# Sequence edits in a minibinder against a MoaD/ThiS family protein

The target was a bacterial MoaD/ThiS family protein.

Target sequence: MVTPSDQAATGGADRQKPPTLNVNVVFMGELQRWAGRREVDVALPAGSTVAALGERLLSLCGESFARSALTTDGAFQPHVAVFVNGLQIGRLNGTKTVLTGDRVKLMLLPTYEGG

Starting binder sequence: QRLLLRRLEGDYVAAILHLEFPHEGEYAYVEVTLNDDGTATVLAEVLSLRGYFREETTVPASDVPPSFLSRDLDRDELRRYSLRTVRRVLRANQ

Structure prediction before any mutation:
């Protein structure tokens, strides 16, 4: 919950919220075991991309998730499929996909070779 | 439809299904976890164009196919169970 930095308002209660985006990140399958949670809500500036979310997840999630699902600079490993509101980002603009709307559901699905 | 079988650490088996239904599901994940109290927790996740559906239920361990209990994978049995589970989730959320 962010307050405007330039507002010295006396009331405070009617303060305009900065333009932010709430992303509900869902960790499907084994990713939830590595993240230690089924999901997380992440606040990002409006206009943020999937790449910006990946960078935020690097700092928010445990080391097991980061090593398994992310690169050291916060990109997603090749075995992690990323879906925005049900559409895989490869059908959108990849990690440059802009997250729009007031609530976004982002799903992470591990893909595996072999059996 | 594709099935990826993976034996996880010790006590459960996960299956990942890729569903080729144009309007209902692109991916599905079914996981069975054996609990210490003689039950099994069945997690089904379906990601489709209509949205994300998740069902987690606990059943007696005897209700899941023997392949989940015995560590001896029977690919066809696990696939059939996983598909039935996914189809049930999709129907419940029509």

All structures and outcomes described here were predicted by computation, and none was verified by measurement.

## Step 1: L5P/L47F

The L5P/L47F pair was predicted to impair binding. In the starting binder, Leu47 on strand 4 lay against target Phe83 and Met107, while Leu5 on strand 1 had no lasting contact. The variant could not be placed reliably on the target. Proline may have disrupted the strand, or phenylalanine may have crowded the hydrophobic patch, but the two effects were not separated.

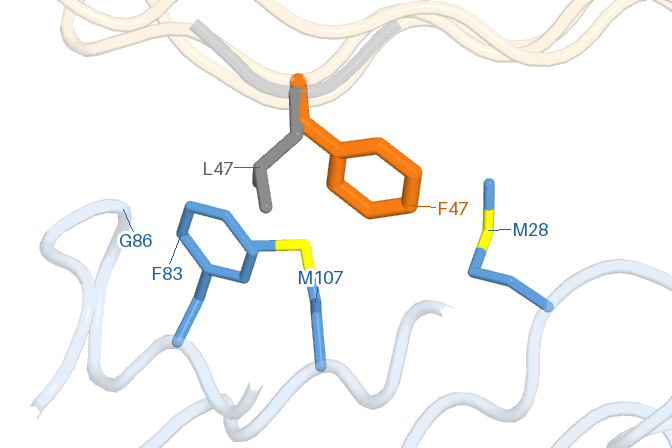
L47F near target Met28, Phe83, Gly86 and Met107, with the old side chain in gray, the new one in orange and target residues in blue. Dashes in these pictures mark polar contacts in a single prediction; the text goes by what most predictions agree on, which may be fewer bonds.

## Step 2: R2H

R2H left predicted binding about the same. Neither arginine nor histidine at this strand 1 position engaged the target consistently, and the starting design remained the parent sequence.

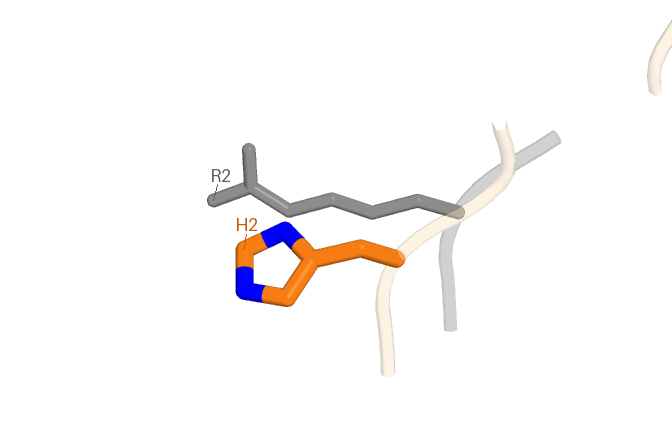
R2H, with no target residue near enough to be drawn.

## Step 3: L5Y

L5Y was computed to be roughly neutral and was not kept. Like leucine, tyrosine found no stable partner on the target. The neighboring binder Leu4 lost its contact with target Tyr112 at no apparent cost.

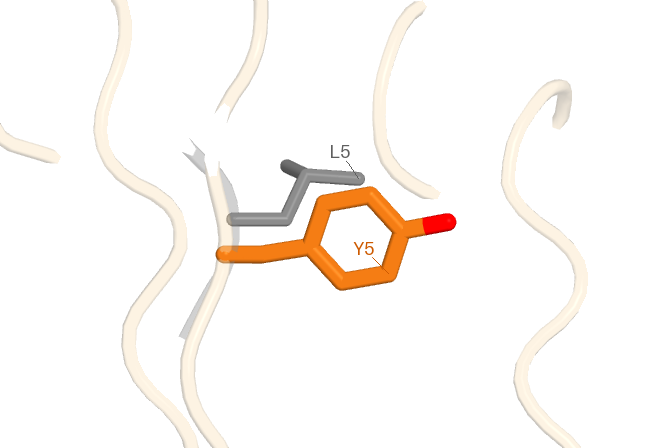
L5Y, with no target residue within drawing range.

## Step 4: E45A

The calculation disfavored E45A. Binder Glu45, on strand 4, had rested against target Met28 and hydrogen-bonded to the backbone of Gly29. Alanine's side chain cannot make that bond, which may explain why no dependable binding arrangement emerged.

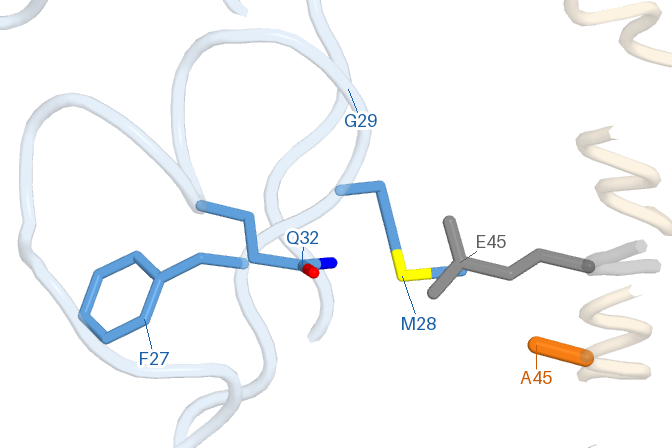
E45A beside target Phe27, Met28, Gly29 and Gln32.

## Step 5: L5H/Y29S

Predicted binding was weaker with L5H/Y29S. Binder Tyr29, on strand 3, had covered target Gly29, whereas Leu5 lay outside the interface. The variant's placement was uncertain. Losing a broad ring over the exposed glycine backbone was a plausible cause, although neither edit was tried alone.

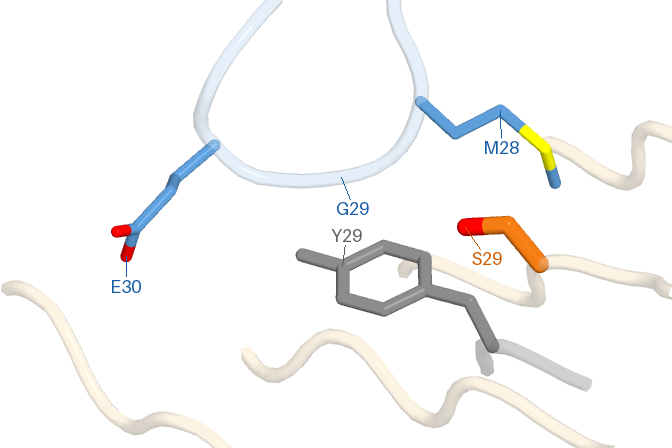
Y29S beside target Met28, Gly29 and Glu30.

## Step 6: Y27W

Y27W was predicted to improve binding, and the variant became the parent sequence. On strand 3, tyrosine had contacted target Phe83 and Leu109 and hydrogen-bonded to Gln88. Tryptophan gave up that bond, kept both hydrophobic partners and reached target Thr111, suggesting that a larger ring surface mattered more here than the hydroxyl. Elsewhere, binder Tyr12 gained packing and a hydrogen bond with target Glu30, while binder Leu4 lost target Tyr112.

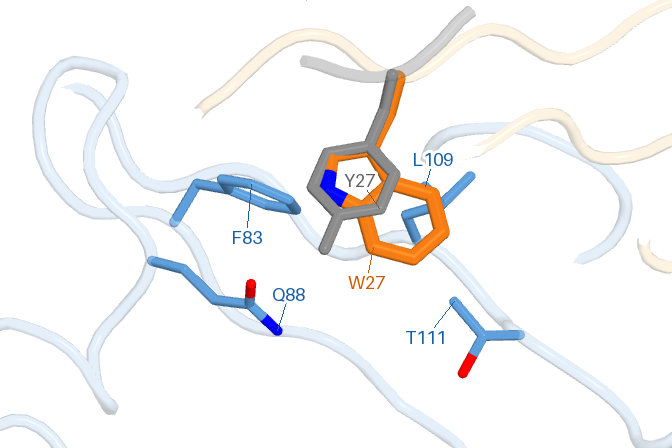
Y27W among target Phe83, Gln88, Leu109 and Thr111.

## Step 7: L4G/Y12R

L4G/Y12R was computed to be favorable, and both edits were carried forward. Binder Gly4 grazed target Tyr112, where leucine had no longer made steady contact. On strand 2, Arg12 gave up tyrosine's interactions with target Glu30 but stayed against target Arg33, despite their shared positive charge.

Those local changes did not readily explain the gain. It may have come through binder Tyr29, which acquired a hydrogen bond to the target's Glu30 backbone and a contact with Pro110, although binder Arg54 lost a bond to target Gln32. Neither edit could be credited alone.

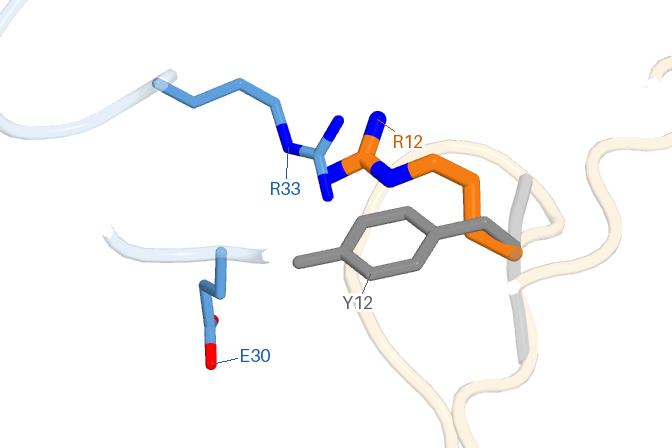
Y12R beside target Glu30 and Arg33.

## Step 8: Y52N

With Y52N, predicted binding was much weaker. Binder Tyr52, on strand 5, had spanned target Val26, Met28 and Met107, and asparagine retained only Met107. A short polar amide was probably a poor cover for this nonpolar surface.

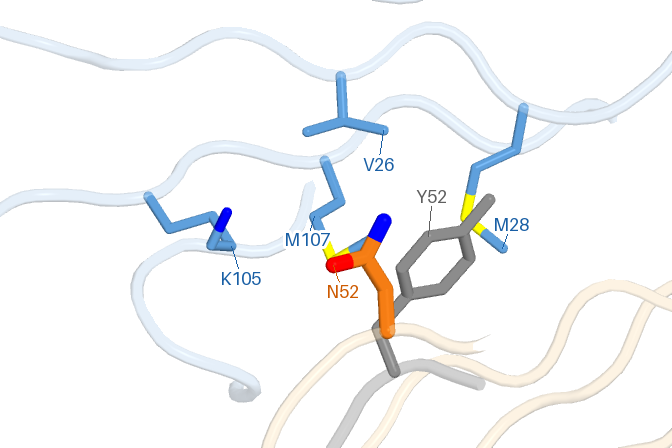
Y52N near target Val26, Met28, Lys105 and Met107.

## Step 9: G4S

G4S made little difference to predicted binding, so Gly4 stayed. Serine only brushed target Thr111, Tyr112 and Glu113, much as glycine had brushed Tyr112. Binder Arg6 and Leu49 picked up contacts with target Glu30 and Leu87, respectively, while binder Arg12 lost its packing against target Arg33.

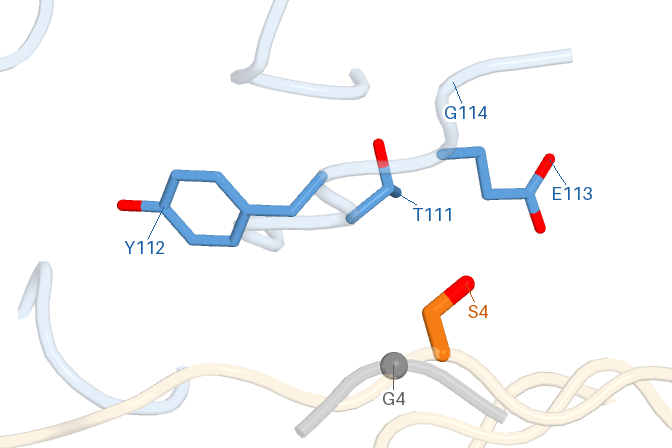
G4S alongside target Thr111, Tyr112, Glu113 and Gly114.

## Step 10: W27V

W27V was disfavored by the calculation. Valine still reached target Phe83 and Leu109, the same partners tryptophan had in the parent sequence. The smaller side chain presumably buried less of them, in keeping with the earlier preference for tryptophan over tyrosine.

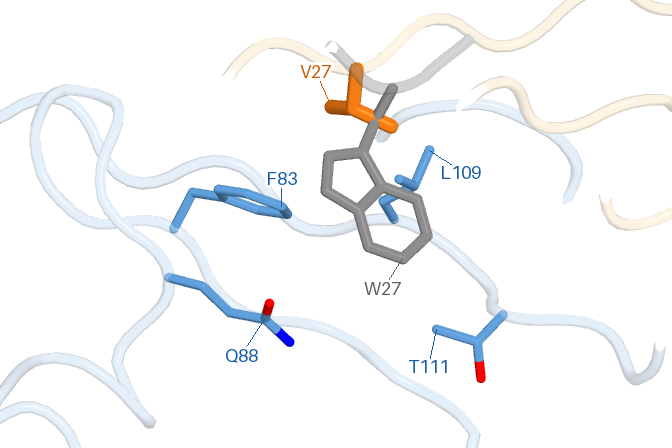
W27V among target Phe83, Gln88, Leu109 and Thr111.

## Step 11: R12W/R75N

Together, R12W/R75N were predicted to impair binding. Binder position 75, in the first helix, had no regular target contact before or after. Trp12 stayed against target Arg33 without the charge conflict, and binder Thr33 gained a hydrogen bond to that arginine. However, binder Trp27 exchanged target Phe83 for Met28, and binder Tyr29 lost the target's Glu30 backbone and Pro110. The pair may have shifted strand 3 into a poorer fit.

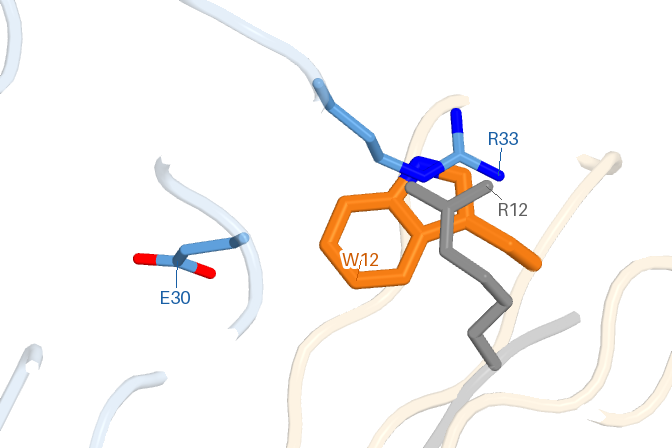
R12W beside target Glu30 and Arg33.

## Step 12: L8K

L8K was computed to be unfavorable. Leucine on strand 1 had sat against target Glu30, whereas lysine made only glancing contact with it. Despite the opposite charges, no salt bridge appeared, so the edit seemed to surrender packing without compensation.

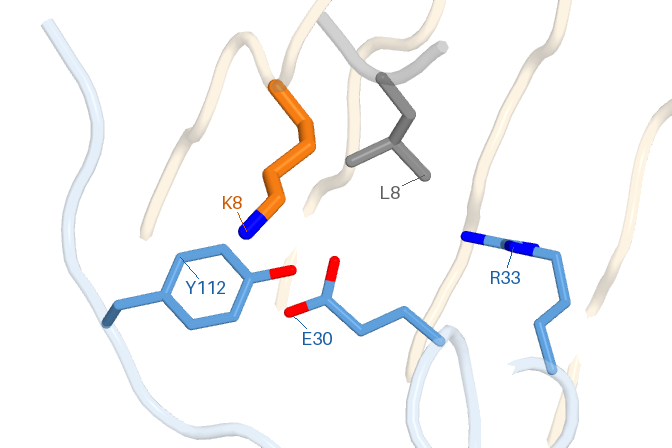
L8K near target Glu30, Arg33 and Tyr112.

## Step 13: E45D

The calculation strongly disfavored E45D. Aspartate preserved both the contact with target Met28 and the hydrogen bond to the Gly29 backbone. Being one methylene shorter, it may have done so only by pulling the binder out of position. Consistent with this, binder Tyr29 lost its bond to the target's Glu30 backbone, and binder Leu47 newly met target Gly86.

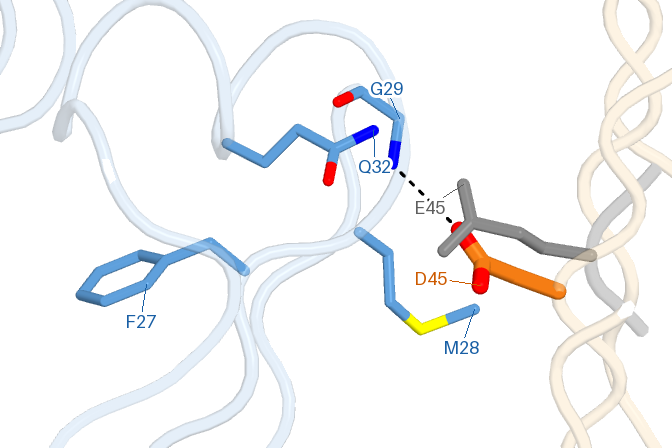
E45D beside target Phe27, Met28, Gly29 and Gln32.

## Step 14: E45R

E45R was predicted to impair binding severely. The variant had no reliable docked geometry, so its contacts could not be read. Arginine is longer, is positively charged and cannot replace glutamate as a hydrogen-bond acceptor at target Gly29. Taken with the alanine and aspartate results, this suggested that the site needed both a carboxylate and glutamate's reach.

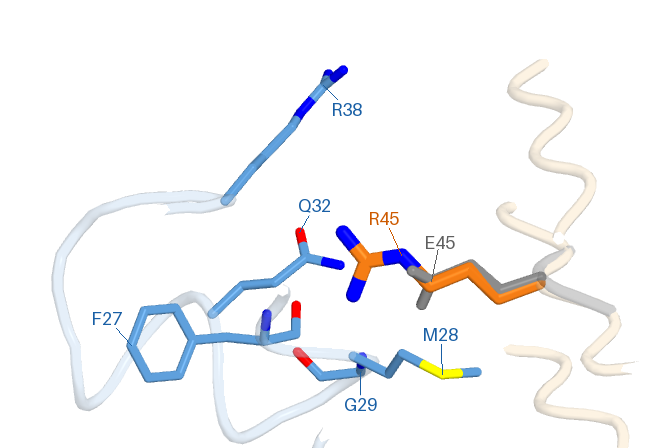
E45R laid onto the earlier design's pose, near target Phe27, Met28, Gly29, Gln32 and Arg38.

## Step 15: R2Y

Predicted binding was stronger with R2Y, which entered the parent sequence. Arginine had by then made marginal contact with target Glu113, whereas tyrosine hydrogen-bonded to the backbone of target Tyr112. Its hydroxyl may have reached a site that histidine had not, though histidine was tried in a different background. Binder Arg54 also regained its bond to target Gln32, while binder Arg6 lost its salt bridge with target Glu30.

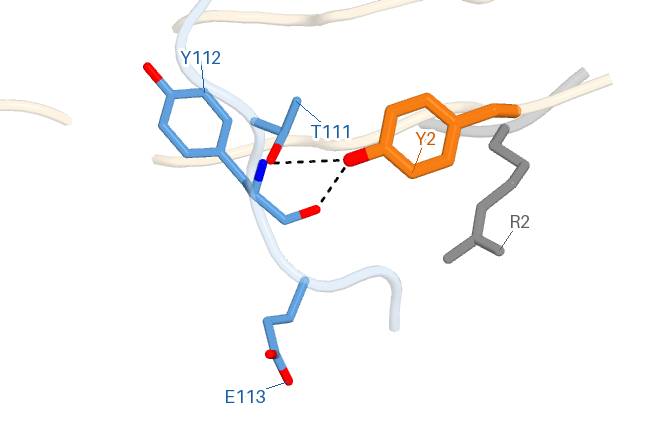
R2Y alongside target Thr111, Tyr112 and Glu113.

## Step 16: I16S

I16S was favored by the calculation and was retained. Isoleucine on strand 2 had lain against target Pro110, Thr111 and Tyr112. Serine kept the latter two and added a hydrogen bond to the Tyr112 backbone. Binder Trp27 also gained contact with target Thr111, and binder Tyr29 with target Tyr112. The small polar side chain probably let this target loop settle closer while satisfying one of its backbone groups.

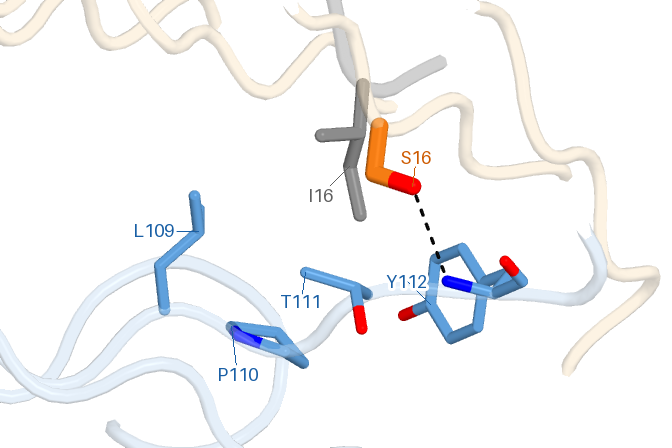
I16S alongside target Leu109, Pro110, Thr111 and Tyr112.

## Step 17: R12W

On its own, R12W was computed to be highly unfavorable. Tryptophan again lay against target Arg33, binder Thr33 bonded to that arginine, and binder Arg6 recovered its salt bridge with target Glu30. Farther along strand 2, however, Ala14 lost target Tyr112, and Ser16 lost both target Thr111 and the bond to the Tyr112 backbone. As in step 11, the bulky ring came with losses elsewhere, suggesting that it disturbed how the sheet sat on the target.

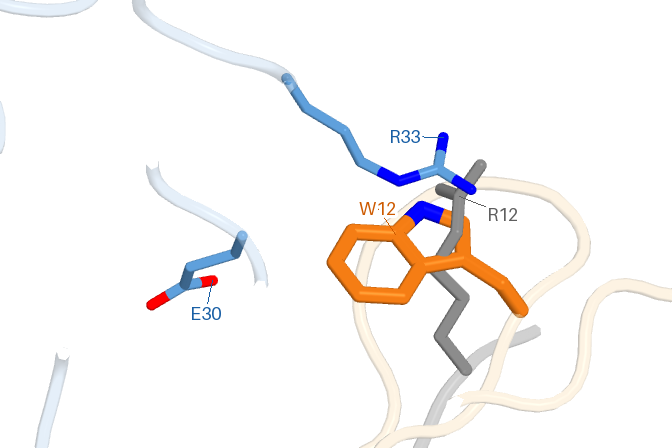
R12W next to target Glu30 and Arg33.

## Final design: R2Y/L4G/Y12R/I16S/Y27W

The best design was the parent sequence established in step 16. Its predicted binding was far stronger than that of the start, and its interface was modelled with confidence.

Final binder sequence: QYLGLRRLEGDRVAASLHLEFPHEGEWAYVEVTLNDDGTATVLAEVLSLRGYFREETTVPASDVPPSFLSRDLDRDELRRYSLRTVRRVLRANQ

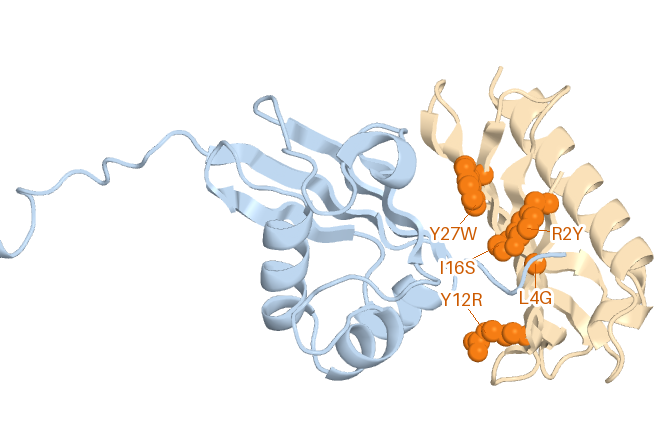
The whole final complex, with the target in pale blue, the binder in pale orange and side chains that differ from the start as orange spheres.

## What the predictions favored for this target

The predictions favored a binder sheet that covered the target's hydrophobic strands with large side chains. Binder Trp27 met target Phe83, Leu109 and Thr111, binder Leu47 met Phe83 and Met107, and binder Tyr52 met Val26, Met28 and Met107.

They also favored hydrogen bonds to the target's backbone, from binder Glu45 to Gly29, Tyr29 to Glu30, and the small Ser16 to Tyr112. Tyrosine was preferred at binder position 2, although its backbone bond was not among the final model's steady contacts. Around the target's helix, binder Leu8 rested against Glu30, binder Glu31 formed a salt bridge with Arg33, and binder Arg54 bonded to Gln32. Binder Gly4 and Arg12 were favored as a pair, with serine also tolerated at position 4.

The predictions argued against shrinking the aromatic residues at binder positions 27 and 52, changing the length or charge of Glu45, and placing lysine at 8 or tryptophan at 12. Offering an opposite charge or removing a like charge did not help predicted binding when packing or backbone hydrogen bonds were lost in exchange.